Substitutions in a minibinder against a Bacillaceae thioredoxin

The starting design is a helical minibinder of 72 residues that rests mainly through its third and fourth helices on the target, a thiol reductase thioredoxin from Bacillaceae.

Target sequence: MSKQLIKLYQPACNPCTMVSNFLNDQGIEHNSIDVTENPDVAAQYGIMSTPVTILLDEGVEIQRSNGFNPPELEEMVEKLKS

Starting design: GEREIDELTDQALEKIKKYFGVKDPKRTRRKIRRLFKRFVAANPANLELLRILLKAEPKEFARMVKEAIEND

Structure prediction before any mutation:
């Protein structure tokens, strides 16, 4: 698959857990990155809040969703499956 | 808390002054504080993220904050 999901998250973060539960309940694989351990990655993607879910196509960001937003996440999951 | 947000605000203002300059420090401080309060209200965990970015990536953090308050 040329597309992948990245979840930028922190420990002790309720909305981060809600995103993980949403994706896991649908069996959707994703790469989770702890921004407190990887501040350079947070800076690379220009984020100052978590969670952020990013859809990559061949390593290039084509969409992101801030916080826990089921309609946006569903849209990204549909693109991942296509 | 308010104390932690104020400390972070002052540190962010200091970095923006250092790397980019500030024309109106009082107005800039107010905008930074409002931004950080909004992030922490949305998710309390964001306070720790902001602290880590300030320490680990101070110039890039300052740039992100400066751009955020200019677009707000």
């Amino acid at each position: 698959m040329s597309k992948q999901l990245i979840k930028l998250y922190q420990p002790a973060c309720n909305p981060c857990t809600m995103v993980s539960n949403f994706l896991n309940d649908q069996g959707i694989e994703h790469n989770s990155i702890d921004v407190t351990e990887n501040p350079d990655v947070a800076a690379q993607y220009g984020i100052m809040s978590t969670p952020v879910t990013i859809l990559l196509d061949e390593g290039v960001e084509i969409q992101r969703s801030n916080g826990f937003n089921p309609p946006e996440l569903e849209e990204m999951v549909e693109k991942l499956k296509s | 808390g308010e104390r932690e947000i104020d400390e972070l605000t002052d540190q962010a203002l200091e970095k923006i002054k250092k790397y980019f300059g500030v024309k109106d420090p009082k107005r800039t401080r107010r905008k930074i504080r409002r931004l950080f309060k909004r992030f922490v209200a949305a998710n309390p965990a964001n306070l720790e993220l902001l602290r880590i970015l300030l320490k680990a990536e101070p110039k890039e953090f300052a740039r992100m904050v400066k751009e955020a308050i200019e677009n707000d």

Binder residues F39, L49, L50, L53, F61 and M64 gather around the target's M48. Binder I52, L53 and A56 cover target P39, while binder E57, E60 and M64 meet target A43. The binder's N43 and N46 hydrogen-bond to the backbone of target T50, and the backbone of its A45 bonds to target Q10.

Every structure and outcome here reflects a computational prediction of the interface rather than a laboratory measurement. Each design makes substitutions in the best binder so far, called the incumbent, and is compared with it.

1. Binder E57, in the loop between helices 3 and 4, lies against target D40 and A43. What does E57W do? Result: It is predicted to be deleterious, and the starting design stays. Tryptophan keeps both contacts and adds target P39, so the added reach may be outweighed by the difficulty of fitting a large, rigid ring here.

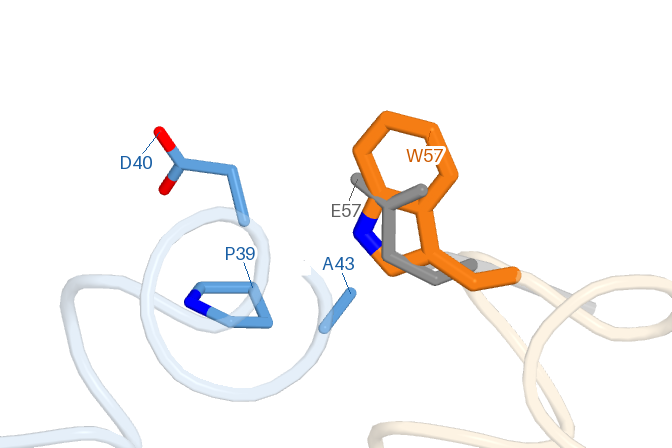
E57W, with the old side chain in gray, the new one in orange, and target P39, D40 and A43 in blue. Only one of the repeated predictions is pictured each time, with dashes for its possible hydrogen bonds; the text counts only contacts that most of the models share.

2. In helix 3, binder I52 touches target T36 and P39. How does I52T compare? Result: The substitution is predicted to be neutral and is not kept. Threonine reaches the same residues, suggesting that a smaller, more polar branched side chain can do this job.

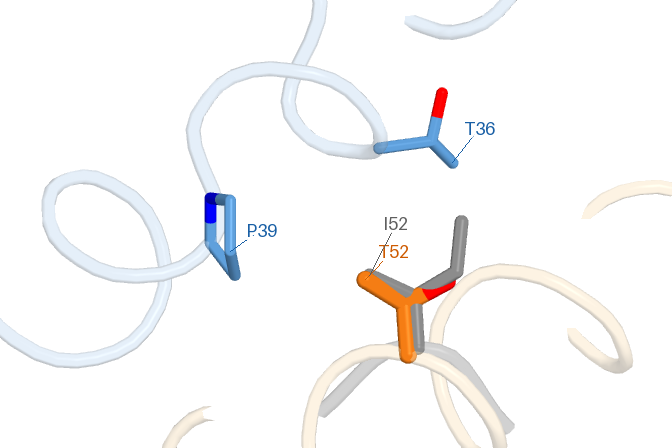
I52T beside target T36 and P39.

3. What follows from E57M, which replaces the loop glutamate next to target D40 and A43? Result: The design scores above the incumbent and takes its place. Methionine holds both contacts and adds target P39, while binder N43 and N46 gain hydrogen bonds to target T50 and S49, respectively. A flexible chain may reach the proline without the cost of tryptophan's bulk.

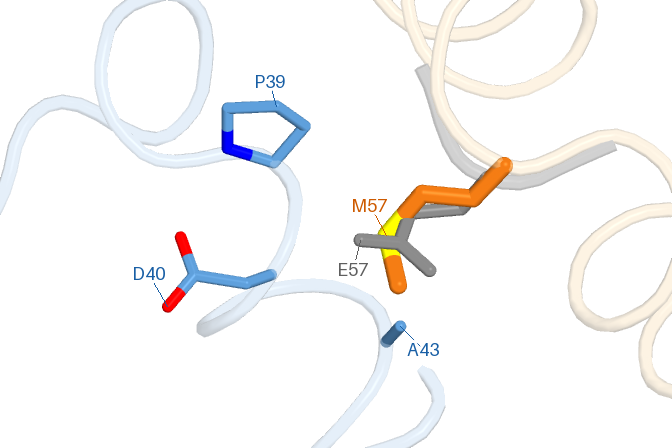
E57M with target P39, D40 and A43.

4. Binder E60, in helix 4, has no consistent target contact in this incumbent. What is the effect of E60A? Result: It is predicted to be strongly deleterious and is dropped. The binder can no longer be placed reliably on the target. No lost contact of the glutamate explains this, so the cause is uncertain.

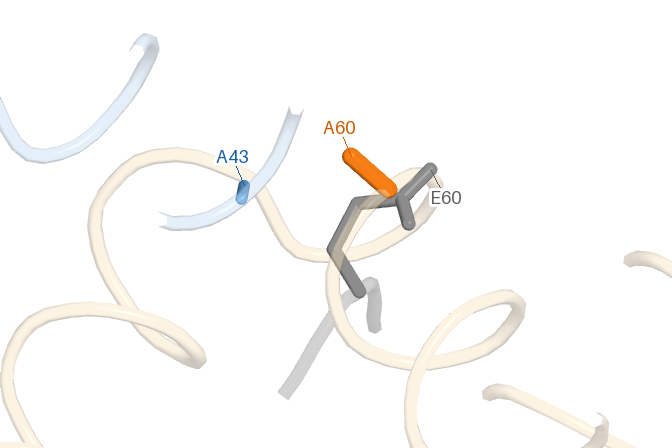
E60A shown with target A43.

5. From helix 4, binder M64 meets target A43, G46 and M48. How does M64I fare? Result: It scores far below the incumbent. Isoleucine touches the same residues, but the hydrogen bonds recently gained by binder N43 and N46 disappear. Branching close to the backbone may alter how the helix sits on the target.

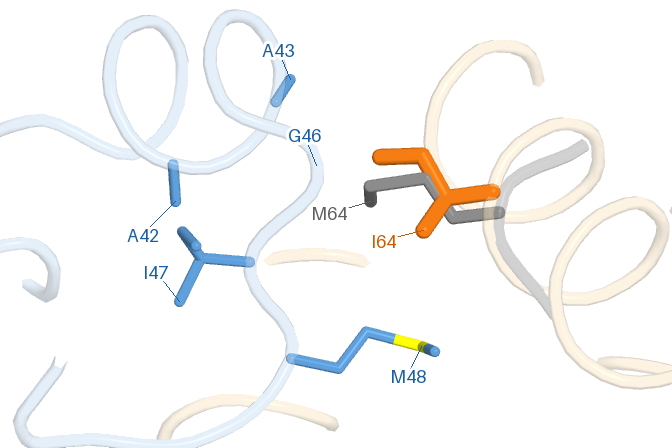
M64I among target A43, G46 and M48.

6. E60K reverses the charge of a binder residue that currently lacks a stable partner on the target. What happens? Result: The change is expected to reduce affinity, so glutamate stays. Lysine only grazes target A43, and the contacts offer no clear reason for the decline.

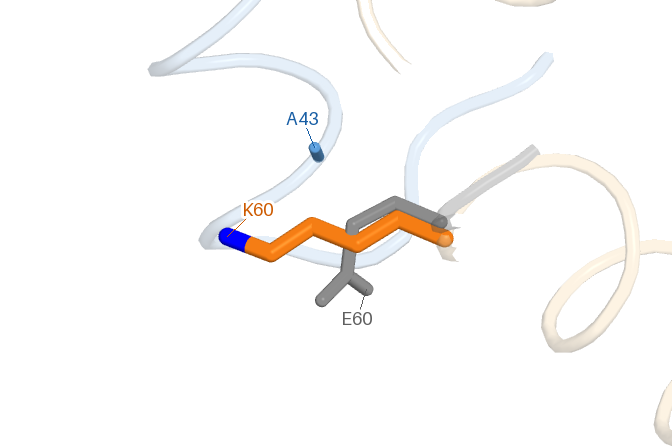
E60K near target A43.

7. Binder F39, in helix 2, leans on target M48 and S49. What comes of F39L? Result: It is predicted to be beneficial and joins M57 in the incumbent. Leucine only brushes those residues, the extra hydrogen bonds of binder N43 and N46 go, and binder M64 loses target A43. These losses do not explain a gain, though the smaller side chain may fit more easily.

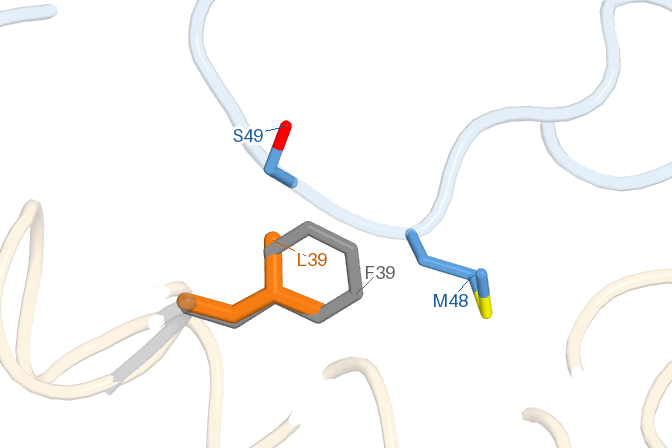
F39L alongside target M48 and S49.

8. With L39 in the binder, its E60 lightly touches target A43. What does E60A do in this setting? Result: The design scores level with the incumbent, which is retained. Alanine also skims A43, binder N46 gains a hydrogen bond to target Q10, and binder M64 regains target A43. The contrast with design 4 suggests that the need for glutamate depends on the surrounding sequence.

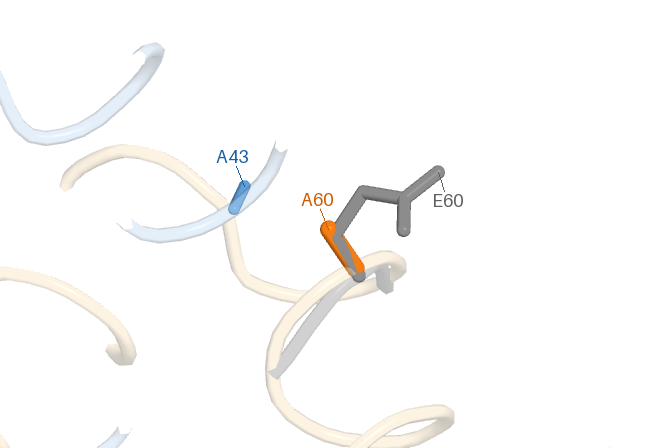
E60A and target A43.

9. Binder V65, in helix 4, makes only glancing contact with target M48. How does V65F perform? Result: The prediction is neutral, and valine remains. Phenylalanine sits more fully against M48, but binder L49 trades target V35 and M48 for T50. Binder I52 loses target P39, while binder L53 and F61 gain target A42. Gains and losses plausibly cancel.

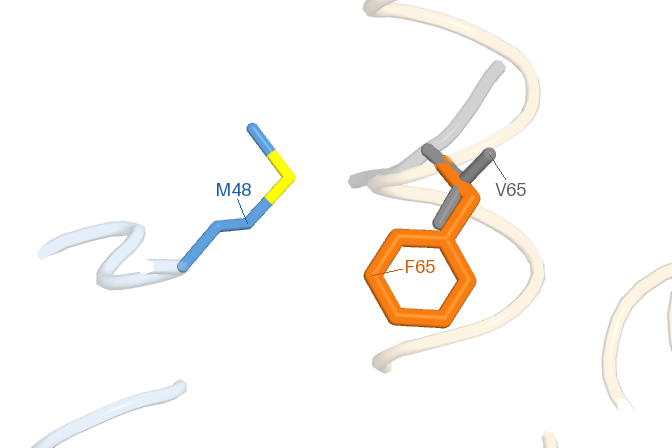
V65F next to target M48.

10. What is the consequence of I52Y, where the binder's isoleucine rests on target T36 and P39? Result: Affinity is expected to fall, and the incumbent stands. Tyrosine keeps both contacts and hydrogen-bonds to the T36 backbone. Despite some gains elsewhere, binder L53 loses target P39 and M48, and binder M57 loses target D40. The ring may make its bond at the expense of neighboring packing.

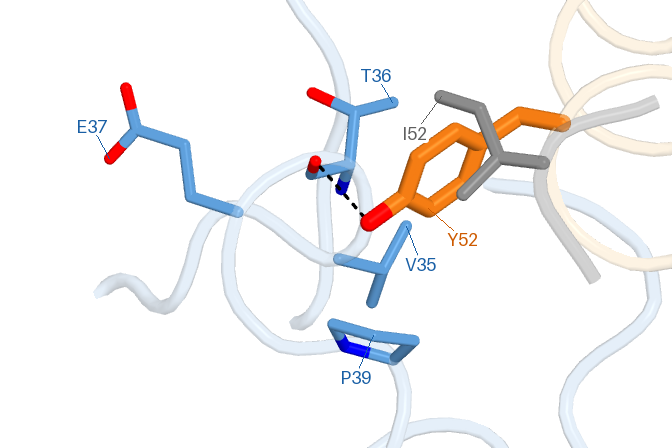
I52Y with target V35, T36, E37 and P39.

11. Binder R3 has no regular target contact, L50 touches target M48, M57 spans target P39, D40 and A43, and M64 meets target G46 and M48. How does R3E+L50F+M57D+M64L fare? Result: The combination scores far below the incumbent and is discarded. Binder E3 stays out of contact, and F50 and L64 keep their predecessors' partners, but D57 only grazes target A43. Binder L53 exchanges target P39 and M48 for A42. A short acid near target D40 is a plausible liability, although no single substitution can be blamed.

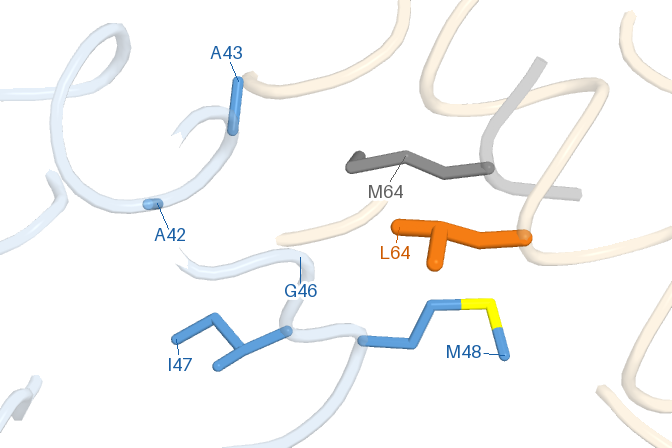
M64L amid target A43, G46 and M48.

12. Binder L35, in helix 2, just brushes target M48, while binder F20 in helix 1 and L47 and R51 in helix 3 make no lasting target contact. What does F20E+L35I+L47F+R51K do? Result: The set is expected to enhance affinity and is carried forward. None of the new residues steadily touches the target, yet binder E60 and M64 now settle against target A43, and binder V65 against target M48. The benefit may come indirectly from how helix 4 is seated, and it cannot be assigned to one substitution.

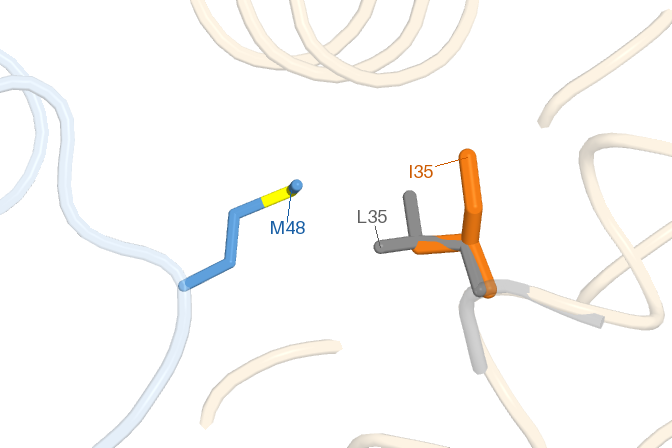
L35I shown with target M48.

13. Binder M57 lies across target P39, D40 and A43. What happens when M57E restores the original residue? Result: The reversion is predicted to be neutral, so methionine stays. Glutamate now makes the same contacts, including the one with P39 that it lacks in the starting design. Reaching that proline with a flexible chain may matter more than the charge.

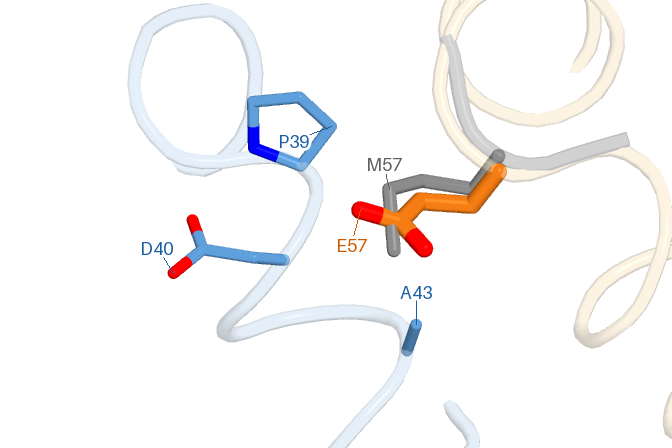
M57E beside target P39, D40 and A43.

14. Early in helix 3, binder N46 touches target S49 and bonds to the backbone of target T50. How does N46D compare? Result: Predicted affinity is essentially unchanged, and asparagine is retained. Aspartate preserves those interactions and adds hydrogen bonds to target Q10 and T50. The cost of partly burying a charge may offset them.

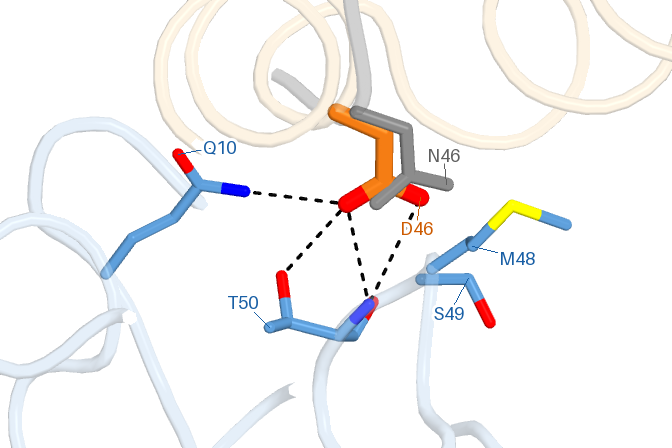
N46D with target Q10, S49 and T50.

15. Binder I52 contacts target T36 and P39, and binder L53 contacts target P39 and M48. That methionine also meets binder V65 and, faintly, A68. What follows from I52V+L53M+V65M+A68M? Result: The design scores below the incumbent and is set aside. Binder V52 keeps the isoleucine's partners, and binder M65 and M68 both lie against target M48. However, binder M53 leaves M48 to cover target P39, A42 and A43, while binder M64 loses A43. This rearrangement may be the cost, though the substitutions are not separated.

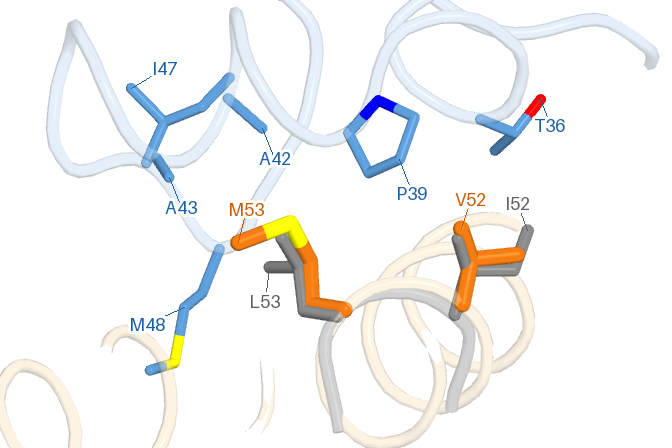
L53M and I52V among target T36, P39, A42, A43 and M48.

16. What is the effect of M64Y, where the binder's methionine covers target A43, G46 and M48? Result: It is expected to reduce affinity sharply and is not adopted. Tyrosine touches A43 and G46 and hydrogen-bonds to the A43 backbone, but both it and binder L53 lose target M48. Together with design 5, this suggests that the site suits a slender, flexible side chain.

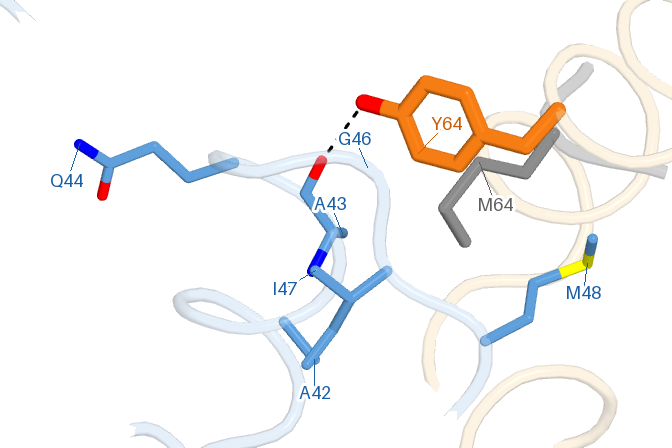
M64Y near target A43, G46 and M48.

17. Binder L39 and F61 touch target M48. Binder N43 meets target P15 and bonds to the target's T50 backbone, while binder A45 lies against target Q10 and C13, its backbone bonded to Q10. How does L39D+N43L+A45Q+F61V perform? Result: It is predicted to be strongly deleterious, leaving the incumbent in place. Binder D39 only skims target S49, and binder V61 has no steady contact. Binder L43 touches target C13 and P15 without the T50 bond, and binder Q45 bonds to the backbone of target A12 instead of Q10, which binder N46 picks up. Uncovering M48 and losing the original hydrogen bonds could both contribute, in unknown shares.

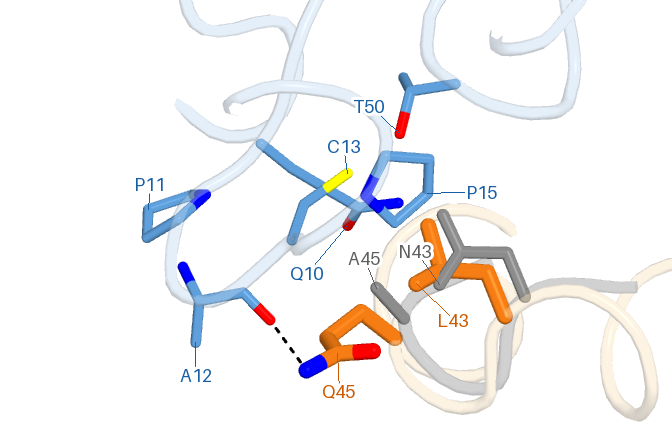
A45Q and N43L with target Q10, A12, C13, P15 and T50.

The best overall is design 12, which carries F20E+L35I+F39L+L47F+R51K+E57M. It scores far above the starting design, and its interface is predicted with confidence.

Final design: GEREIDELTDQALEKIKKYEGVKDPKRTRRKIRRIFKRLVAANPANFELLKILLKAMPKEFARMVKEAIEND

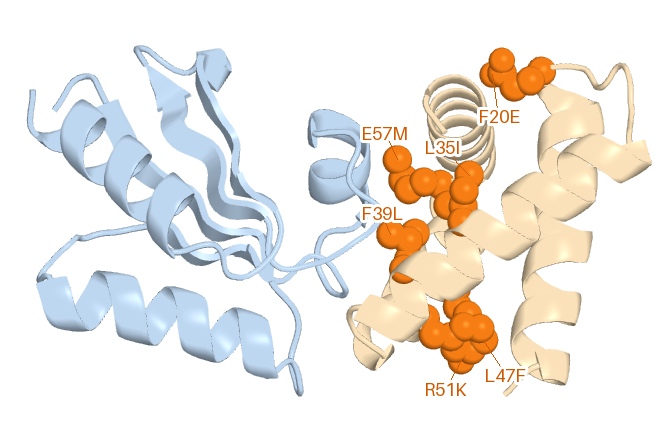
The final complex, with the target in pale blue, the binder in pale orange, and side chains that differ from the start as orange spheres.

The predictions favor a binder that surrounds target M48 with nonpolar side chains, here L39, L49, L50, L53, F61, M64 and V65. Leucine is preferred to phenylalanine at binder position 39, and methionine is much preferred to isoleucine or tyrosine at 64. Over target P39, they favor a modest side chain at binder position 52, isoleucine or threonine, and a long, flexible one at 57, methionine or, in the final background, glutamate. At the polar edge, the favored designs keep binder N43 and N46 bonded to the backbone of target T50, with aspartate tolerated at 46, and a small A45 against target Q10.

The predictions argue against bulky rings at binder positions 52, 57 and 64, lysine at 60, and combinations that strip cover from target M48. An added hydrogen bond is no assurance of a gain, especially when binder L53 loses its hold on that methionine.